# Fitting a nanobody to a KY-like immunoglobulin-like domain

A site built mostly from β-strands, with greasy and polar side chains side by side, poses a chemical problem: a binder must cover the nonpolar patches without stranding polar groups away from water. Here the target is a KY-like immunoglobulin-like domain-containing protein from Rotaria sordida, possibly just one domain of it, and the binder is a nanobody. All structures and binding effects below are computed, not measured.

Target sequence: MGLFDSSQGLAEVLIRASDSIDFTTSMQRIGHEVNKTTSLVQYDADRQLWQCLFVPQTGGFHTLTIYARKVKQMTTQSSTDDNTYPCVAELGLEVPATFSGAKTFPITYSTFSVHKCQILQPLDGSLKAGSKQTIHCRIPGAHCARLLVDGKWLPEIILKNDIFKTEFTVPKREIMVYVKFANKKNISSYDGLIKYSVH

Starting nanobody: EVQLVESGGGLVQPGGSLRLSCAASGGSVSTGLTGWFRQAPGKEREFVAAIILSSGWRAYADSVKGRFTISADNSKNTAYLQMNSLKPEDTAVYYCAKKNPRLRYDWGQGTLVTVSS

Structure prediction before any mutation:
Amino acid sequence: MGLFDSSQGLAEVLIRASDSIDFTTSMQRIGHEVNKTTSLVQYDADRQLWQCLFVPQTGGFHTLTIYARKVKQMTTQSSTDDNTYPCVAELGLEVPATFSGAKTFPITYSTFSVHKCQILQPLDGSLKAGSKQTIHCRIPGAHCARLLVDGKWLPEIILKNDIFKTEFTVPKREIMVYVKFANKKNISSYDGLIKYSVH
Amino acid sequence: EVQLVESGGGLVQPGGSLRLSCAASGGSVSTGLTGWFRQAPGKEREFVAAIILSSGWRAYADSVKGRFTISADNSKNTAYLQMNSLKPEDTAVYYCAKKNPRLRYDWGQGTLVTVSS
Repeated sequence: MGLFDSSQGLAEVLIRASDSIDFTTSMQRIGHEVNKTTSLVQYDADRQLWQCLFVPQTGGFHTLTIYARKVKQMTTQSSTDDNTYPCVAELGLEVPATFSGAKTFPITYSTFSVHKCQILQPLDGSLKAGSKQTIHCRIPGAHCARLLVDGKWLPEIILKNDIFKTEFTVPKREIMVYVKFANKKNISSYDGLIKYSVH
Repeated sequence: EVQLVESGGGLVQPGGSLRLSCAASGGSVSTGLTGWFRQAPGKEREFVAAIILSSGWRAYADSVKGRFTISADNSKNTAYLQMNSLKPEDTAVYYCAKKNPRLRYDWGQGTLVTVSS
């Protein structure tokens, strides 16, 4: 009995938390270095839960680590924080010794969890070159977003209902999603949000 | 930084027992993962056993299940590996390791276990 679903090749942890908390995660094969593309944490707005997904690459024992942070409050003392997330859970995961997998997730950046973003598709972090793909994401509070594809900016898309949805042909190199959030304090630059690799 | 010092290795006959200790300083055995690994001559280092004391989760390599027991004593900040029914193939340098908050392992220098008639 365990968290690992052999038929899907993944483990899932669901977290209910107050609006003032966000999370990061990692998975690590015991005794080995961490691979950041093997876990994904995002807010599932339909279920109102944080979804933590983990995809082991090999059999054996792994640890799942969940880090949590309170959203910063308006005090001068908070300006000295080092922006670290304290660890709030560490779980053991047993994966059958014969298991081998190649699934990965896209890389997400700090603004992704802070704004409770969600990737609806694709969840695969490595996209096939030349294929036609749709990126479909919920990005709360965003004004506009755009792709950086093979070093070239695609046209800016104004978001409606916090949805960024666009079709593209996968290039030879990585794809980046950049976003501009709607706020009155800062309108100047795009934030990096999601990175996909290409195979 | 956690410093780890192993002890309790030695020469023992097949079927015998040894208890390894891993004394920790600069960190606590009660937080995160503490584990034992071993490396036989000419082989890669392999996983033996691990404990996450806060949850009671324990894991063992198949080759040692039923013979080895990992435990920890928070009051002494020490992890233990009880090794029973030892076999010649258990001969190795045994290392204690502790996962640190940066998701890297701190390692001890090792203690030699030799199982030979």

Numbering is sequential along each chain rather than following an antibody scheme. Each mutant is compared with the parent sequence, the best design so far.

At the start, binder L33 in CDR1, W57 and A59 in CDR2, and framework F37 and F47 cover a patch around target I30, G31 and F61. CDR3 reaches toward target Q28, V34, T63 and E90.

## 1. L33H/K99H/Y105V

L33H/K99H/Y105V is predicted to weaken binding. In the parent, binder L33 and Y105 rest on target I30, while binder K99 hydrogen-bonds to target Q28 and T63 and forms a salt bridge with E90. Histidine is more polar than leucine and usually uncharged, and valine lacks tyrosine's reach. The mutant has no reliable pose, so blame cannot be assigned.

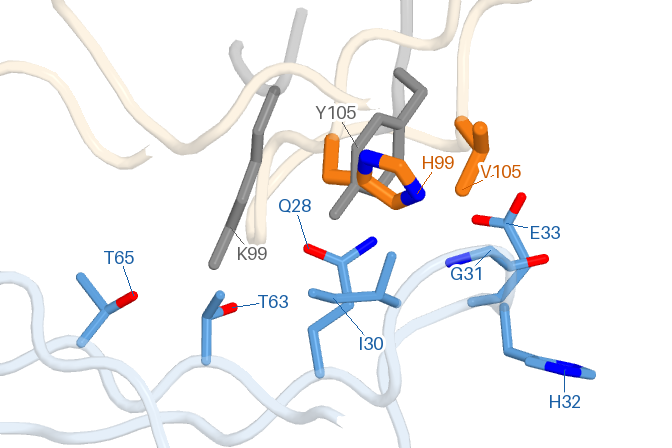
K99H and Y105V near target Q28, I30, G31 and T63, with old side chains gray, new ones orange and target residues blue. Dashes in these pictures mark polar contacts in a single prediction; the text follows the consensus of the predictions, so the two can differ.

## 2. K99M/L103Y

K99M/L103Y ranks lower. Methionine lacks the charge binder K99 offers target E90, and tyrosine adds bulk where CDR3's L103 touches target V34 and bonds through its backbone to Q28. Either could matter, but the modelled complex is too uncertain to tell.

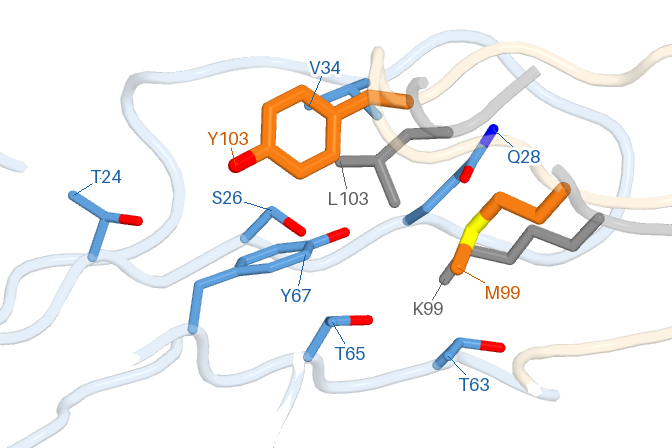
L103Y and K99M beside target S26, Q28, V34 and T63.

## 3. L103I/R104K/Y105F

L103I/R104K/Y105F brings a predicted loss, again without a dependable pose. Binder R104 has no steady contact to lose. Phenylalanine, however, lacks the hydroxyl with which binder Y105 probably hydrogen-bonds to the backbone of target G31, so even a conservative swap can remove a working group.

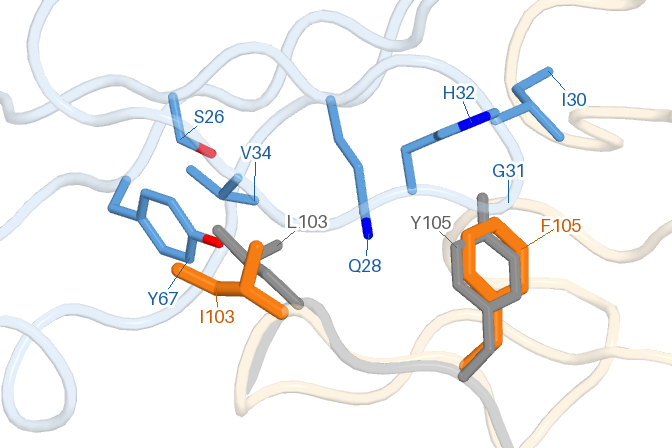
Y105F and L103I near target Q28, I30, G31 and V34.

## 4. L103Y/Y105W

L103Y/Y105W ranks below the parent. Both CDR3 side chains grow, where the originals lie against target V34, I30 and G31. Crowding is possible, though no trustworthy pose confirms it.

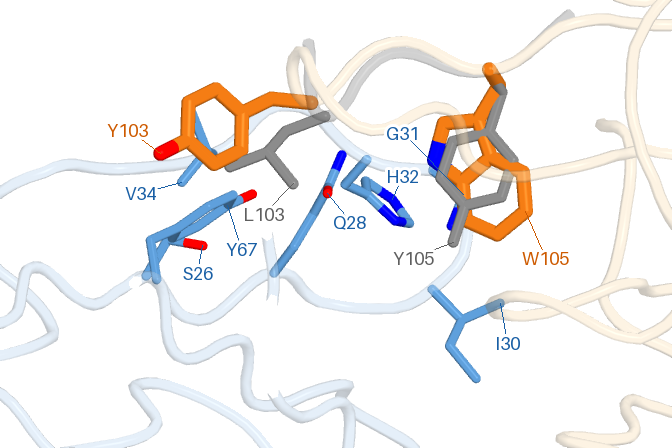
L103Y and Y105W alongside target I30, G31 and V34.

## 5. I52T/L103N/Y105W

I52T/L103N/Y105W is expected to weaken binding. Threonine offers less hydrocarbon where CDR2's I52 leans on target E90 and L91, asparagine makes binder position 103 polar, and tryptophan again displaces binder Y105. The mutant's placement is unresolved, and the starting sequence remains the parent.

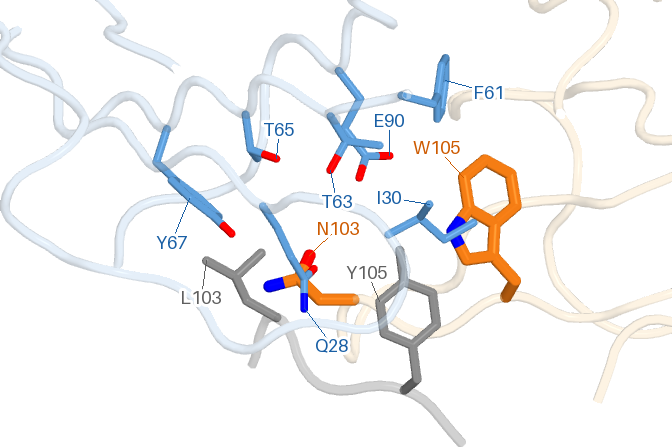
L103N and Y105W with target Q28, I30, T63 and Y67.

## 6. G32R/L33F

G32R/L33F gives a large predicted gain and becomes the parent sequence. Binder G32 only grazes target E90, whereas R32 hydrogen-bonds to it through the backbone. Binder F33 keeps target I30 and adds T63. Nearby, binder T31 settles against target E90, while binder Y105 lets go of target I30.

Arginine is less flexible in its backbone than glycine and brings positive charge near a carboxylate, so it may steady CDR1. This mutant cannot separate the two mutations' contributions.

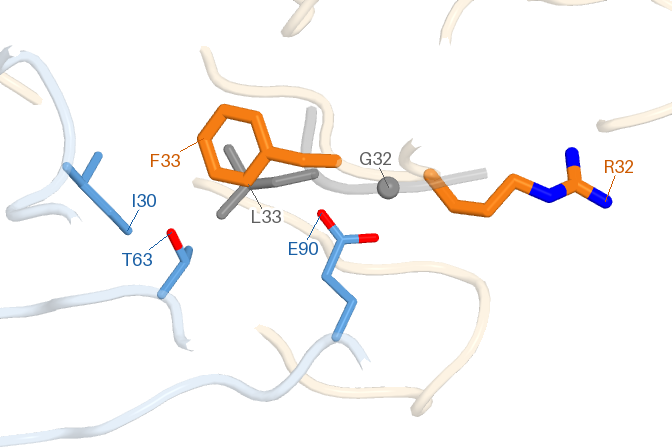
L33F and G32R facing target I30, T63 and E90.

## 7. K99L/L103F

K99L/L103F ranks lower. Binder F103 keeps the backbone bond to target Q28 and spreads across S26, V34, T65 and Y67. Binder L99, though, gives up all of lysine's polar interactions and only brushes target Q28 and T63. The wider packing apparently does not pay for leaving those groups without a polar partner.

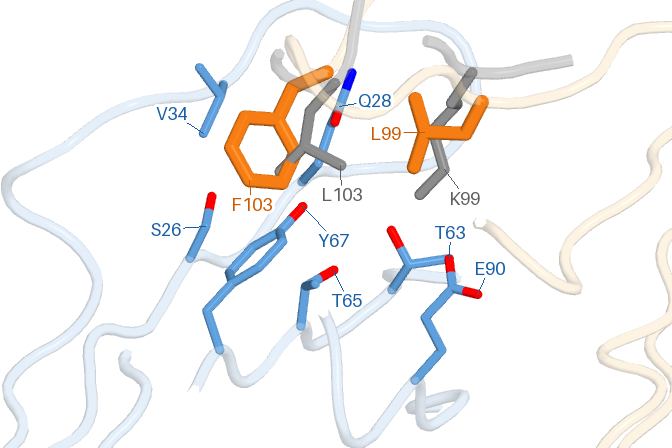
L103F and K99L among target Q28, V34, T63, Y67 and E90.

## 8. P101E/L103D

P101E/L103D leaves predicted binding about unchanged and is not kept. Binder D103 retains leucine's contacts and adds hydrogen bonds to target S26 and Y67, whose hydroxyls suit a carboxylate. In CDR3, E101 finds no steady partner where proline grazes target Y67 and N83.

Binder R32 trades its backbone bond for a salt bridge to target E90 and packing on C87 and E90, while binder T31 loses its packing. The cost of pulling charges out of water may offset the new bonds.

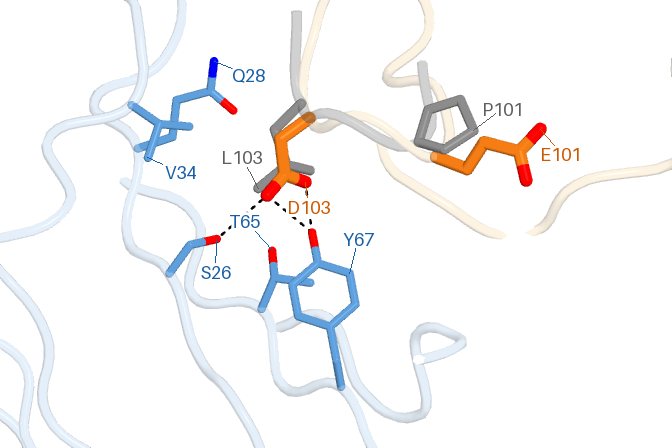
L103D and P101E near target S26, Q28, V34 and Y67.

## 9. R32G/K99R/R104K

R32G/K99R/R104K is predicted to weaken binding sharply, and no credible pose remains. Binder position 32, whose backbone bonds to target E90, returns to glycine although F33 stays. That hints at arginine's importance, but the bulkier R99 could also disturb the bonds to target Q28 and T63. Binder R104 has only a glancing contact with target E33 to lose.

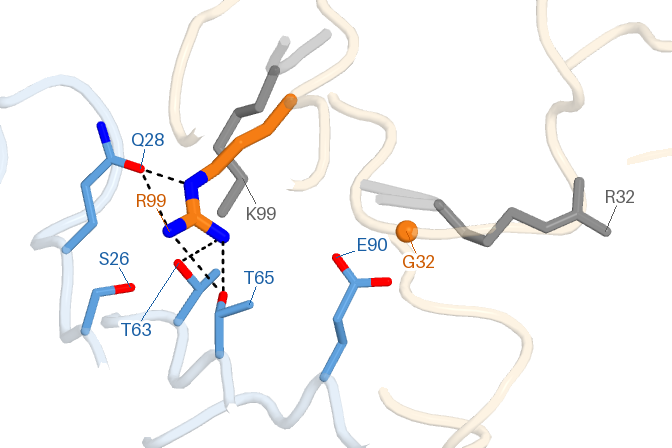
K99R and R32G with target Q28, T63 and E90.

## 10. R32H/S55D/Y105F

R32H/S55D/Y105F ranks far lower. Histidine shortens and largely neutralizes binder position 32, CDR2's D55 puts negative charge near target E90, and binder F105 lacks the hydroxyl facing target G31. Repulsion and lost bonding are both plausible, but the pose is too uncertain to choose between them.

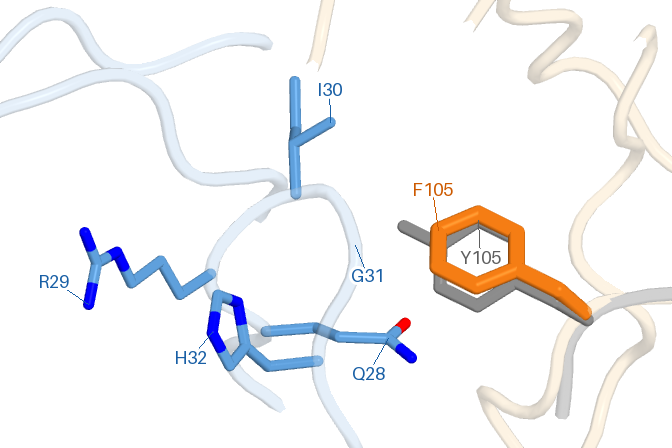
Y105F near target Q28, I30 and G31, with the mutant overlaid on the parent's pose.

## 11. I52Q/S55N

I52Q/S55N produces a large predicted loss and no convincing complex. Binder S55 scarcely reaches target E90, whereas binder I52 sits against E90 and L91. Replacing that compact hydrocarbon with a flexible amide is the likelier problem, though N55 may contribute.

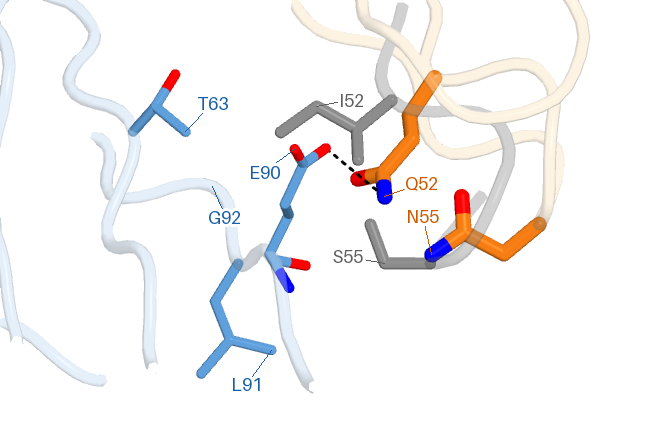
I52Q and S55N beside target E90, L91 and G92.

## 12. K99S/L103D/R104K

K99S/L103D/R104K is predicted to strengthen binding and is carried forward. Binder S99 exchanges lysine's interactions for a hydrogen bond to target E90. Binder D103 loses the backbone bond to target Q28, but bonds to S26 and Y67 and lies against V34 and Y67. Binder K104 has no steady contact.

As in mutant 8, binder R32 swaps its backbone bond for a salt bridge to target E90 and packs on C87 and E90, while binder T31 withdraws. Serine may leave arginine as the main charged partner of that glutamate while still offering a hydrogen bond, which leucine and methionine cannot. No mutation is isolated here.

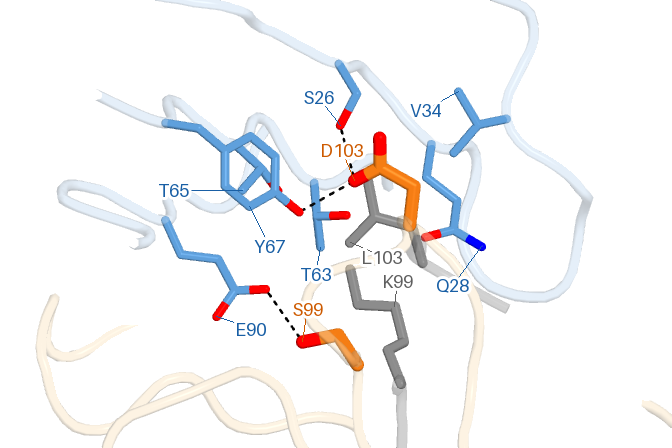
L103D and K99S among target S26, V34, Y67 and E90.

## 13. I52V/S55T/P101L

I52V/S55T/P101L ranks lower. Binder V52 only skims target T63, E90 and G92, losing isoleucine's packing on E90 and L91. Binder T55 and L101 remain as marginal as their predecessors. Valine's shorter reach is the most plausible cause.

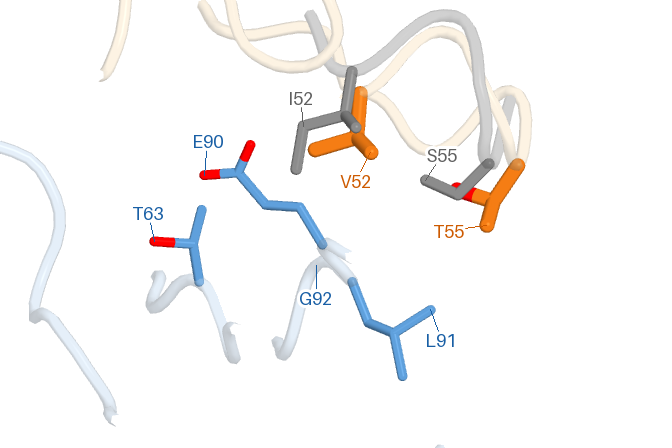
I52V and S55T next to target T63, E90, L91 and G92.

## 14. R32K/I52T

R32K/I52T brings a steep predicted loss. Lysine keeps the charge of binder R32 but lacks its flat guanidinium, which pairs with target E90. Threonine shortens binder position 52 beside target E90 and L91. Both changes may loosen the hold on the same strand, though no reliable pose emerges.

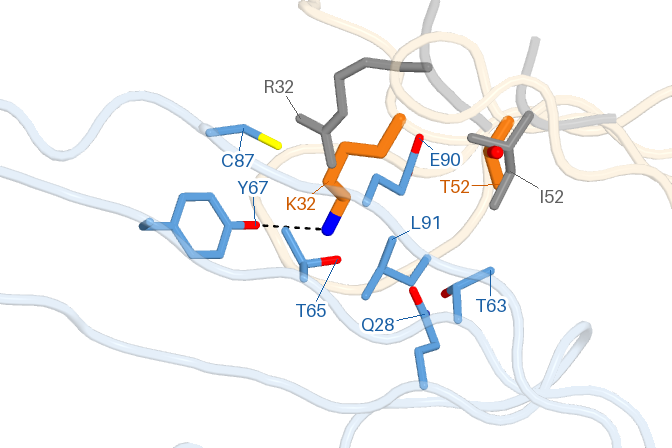
R32K and I52T near target C87, E90 and L91.

## 15. F33L/P101E

F33L/P101E ranks higher and is kept. Binder L33 matches phenylalanine's packing on target I30 and T63 and its backbone bond to E90, so the ring appears dispensable. Binder E101 hydrogen-bonds to the backbone of target C87, where proline merely grazes Y67. That bond may explain the gain, but its absence in mutant 8 suggests it depends on the surrounding residues.

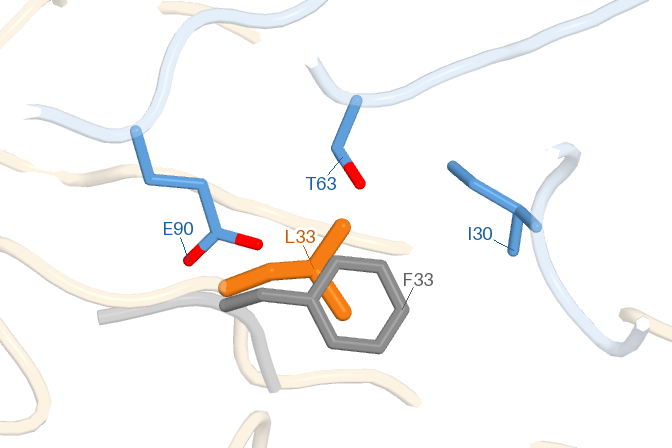
F33L against target I30, T63 and E90.

## What this target wants

Mutant 15 is the best design overall. It carries G32R/K99S/P101E/L103D/R104K and ranks far above the start, with a confidently modelled interface.

Final nanobody: EVQLVESGGGLVQPGGSLRLSCAASGGSVSTRLTGWFRQAPGKEREFVAAIILSSGWRAYADSVKGRFTISADNSKNTAYLQMNSLKPEDTAVYYCAKSNERDKYDWGQGTLVTVSS

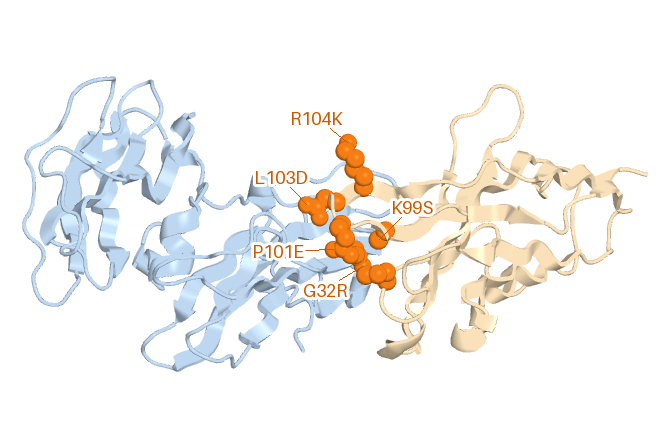
The whole final complex, with the target pale blue, the binder pale orange and side chains that differ from the start as orange spheres.

The predictions favor nonpolar cover for target I30, G31 and F61, supplied by binder L33, F37, F47, W57 and A59; of these, only position 33 is varied. They also favor isoleucine at binder 52 against target E90 and L91, and tyrosine at binder 105 bonding to the backbone of target G31.

Around this patch, the preferred side chains are polar. Target E90 takes a salt bridge from arginine at binder 32 and a hydrogen bond from a small hydroxyl at 99. Binder E101 reaches the backbone of target C87, and binder D103 meets target S26 and Y67 and, in the final model, forms a salt bridge with K36.

The predictions discourage replacing binder R32 or Y105, shortening position 52 or making it polar, and putting greasy side chains at 99 or aromatic ones at 103. Because every mutant combines mutations, these preferences remain inferences.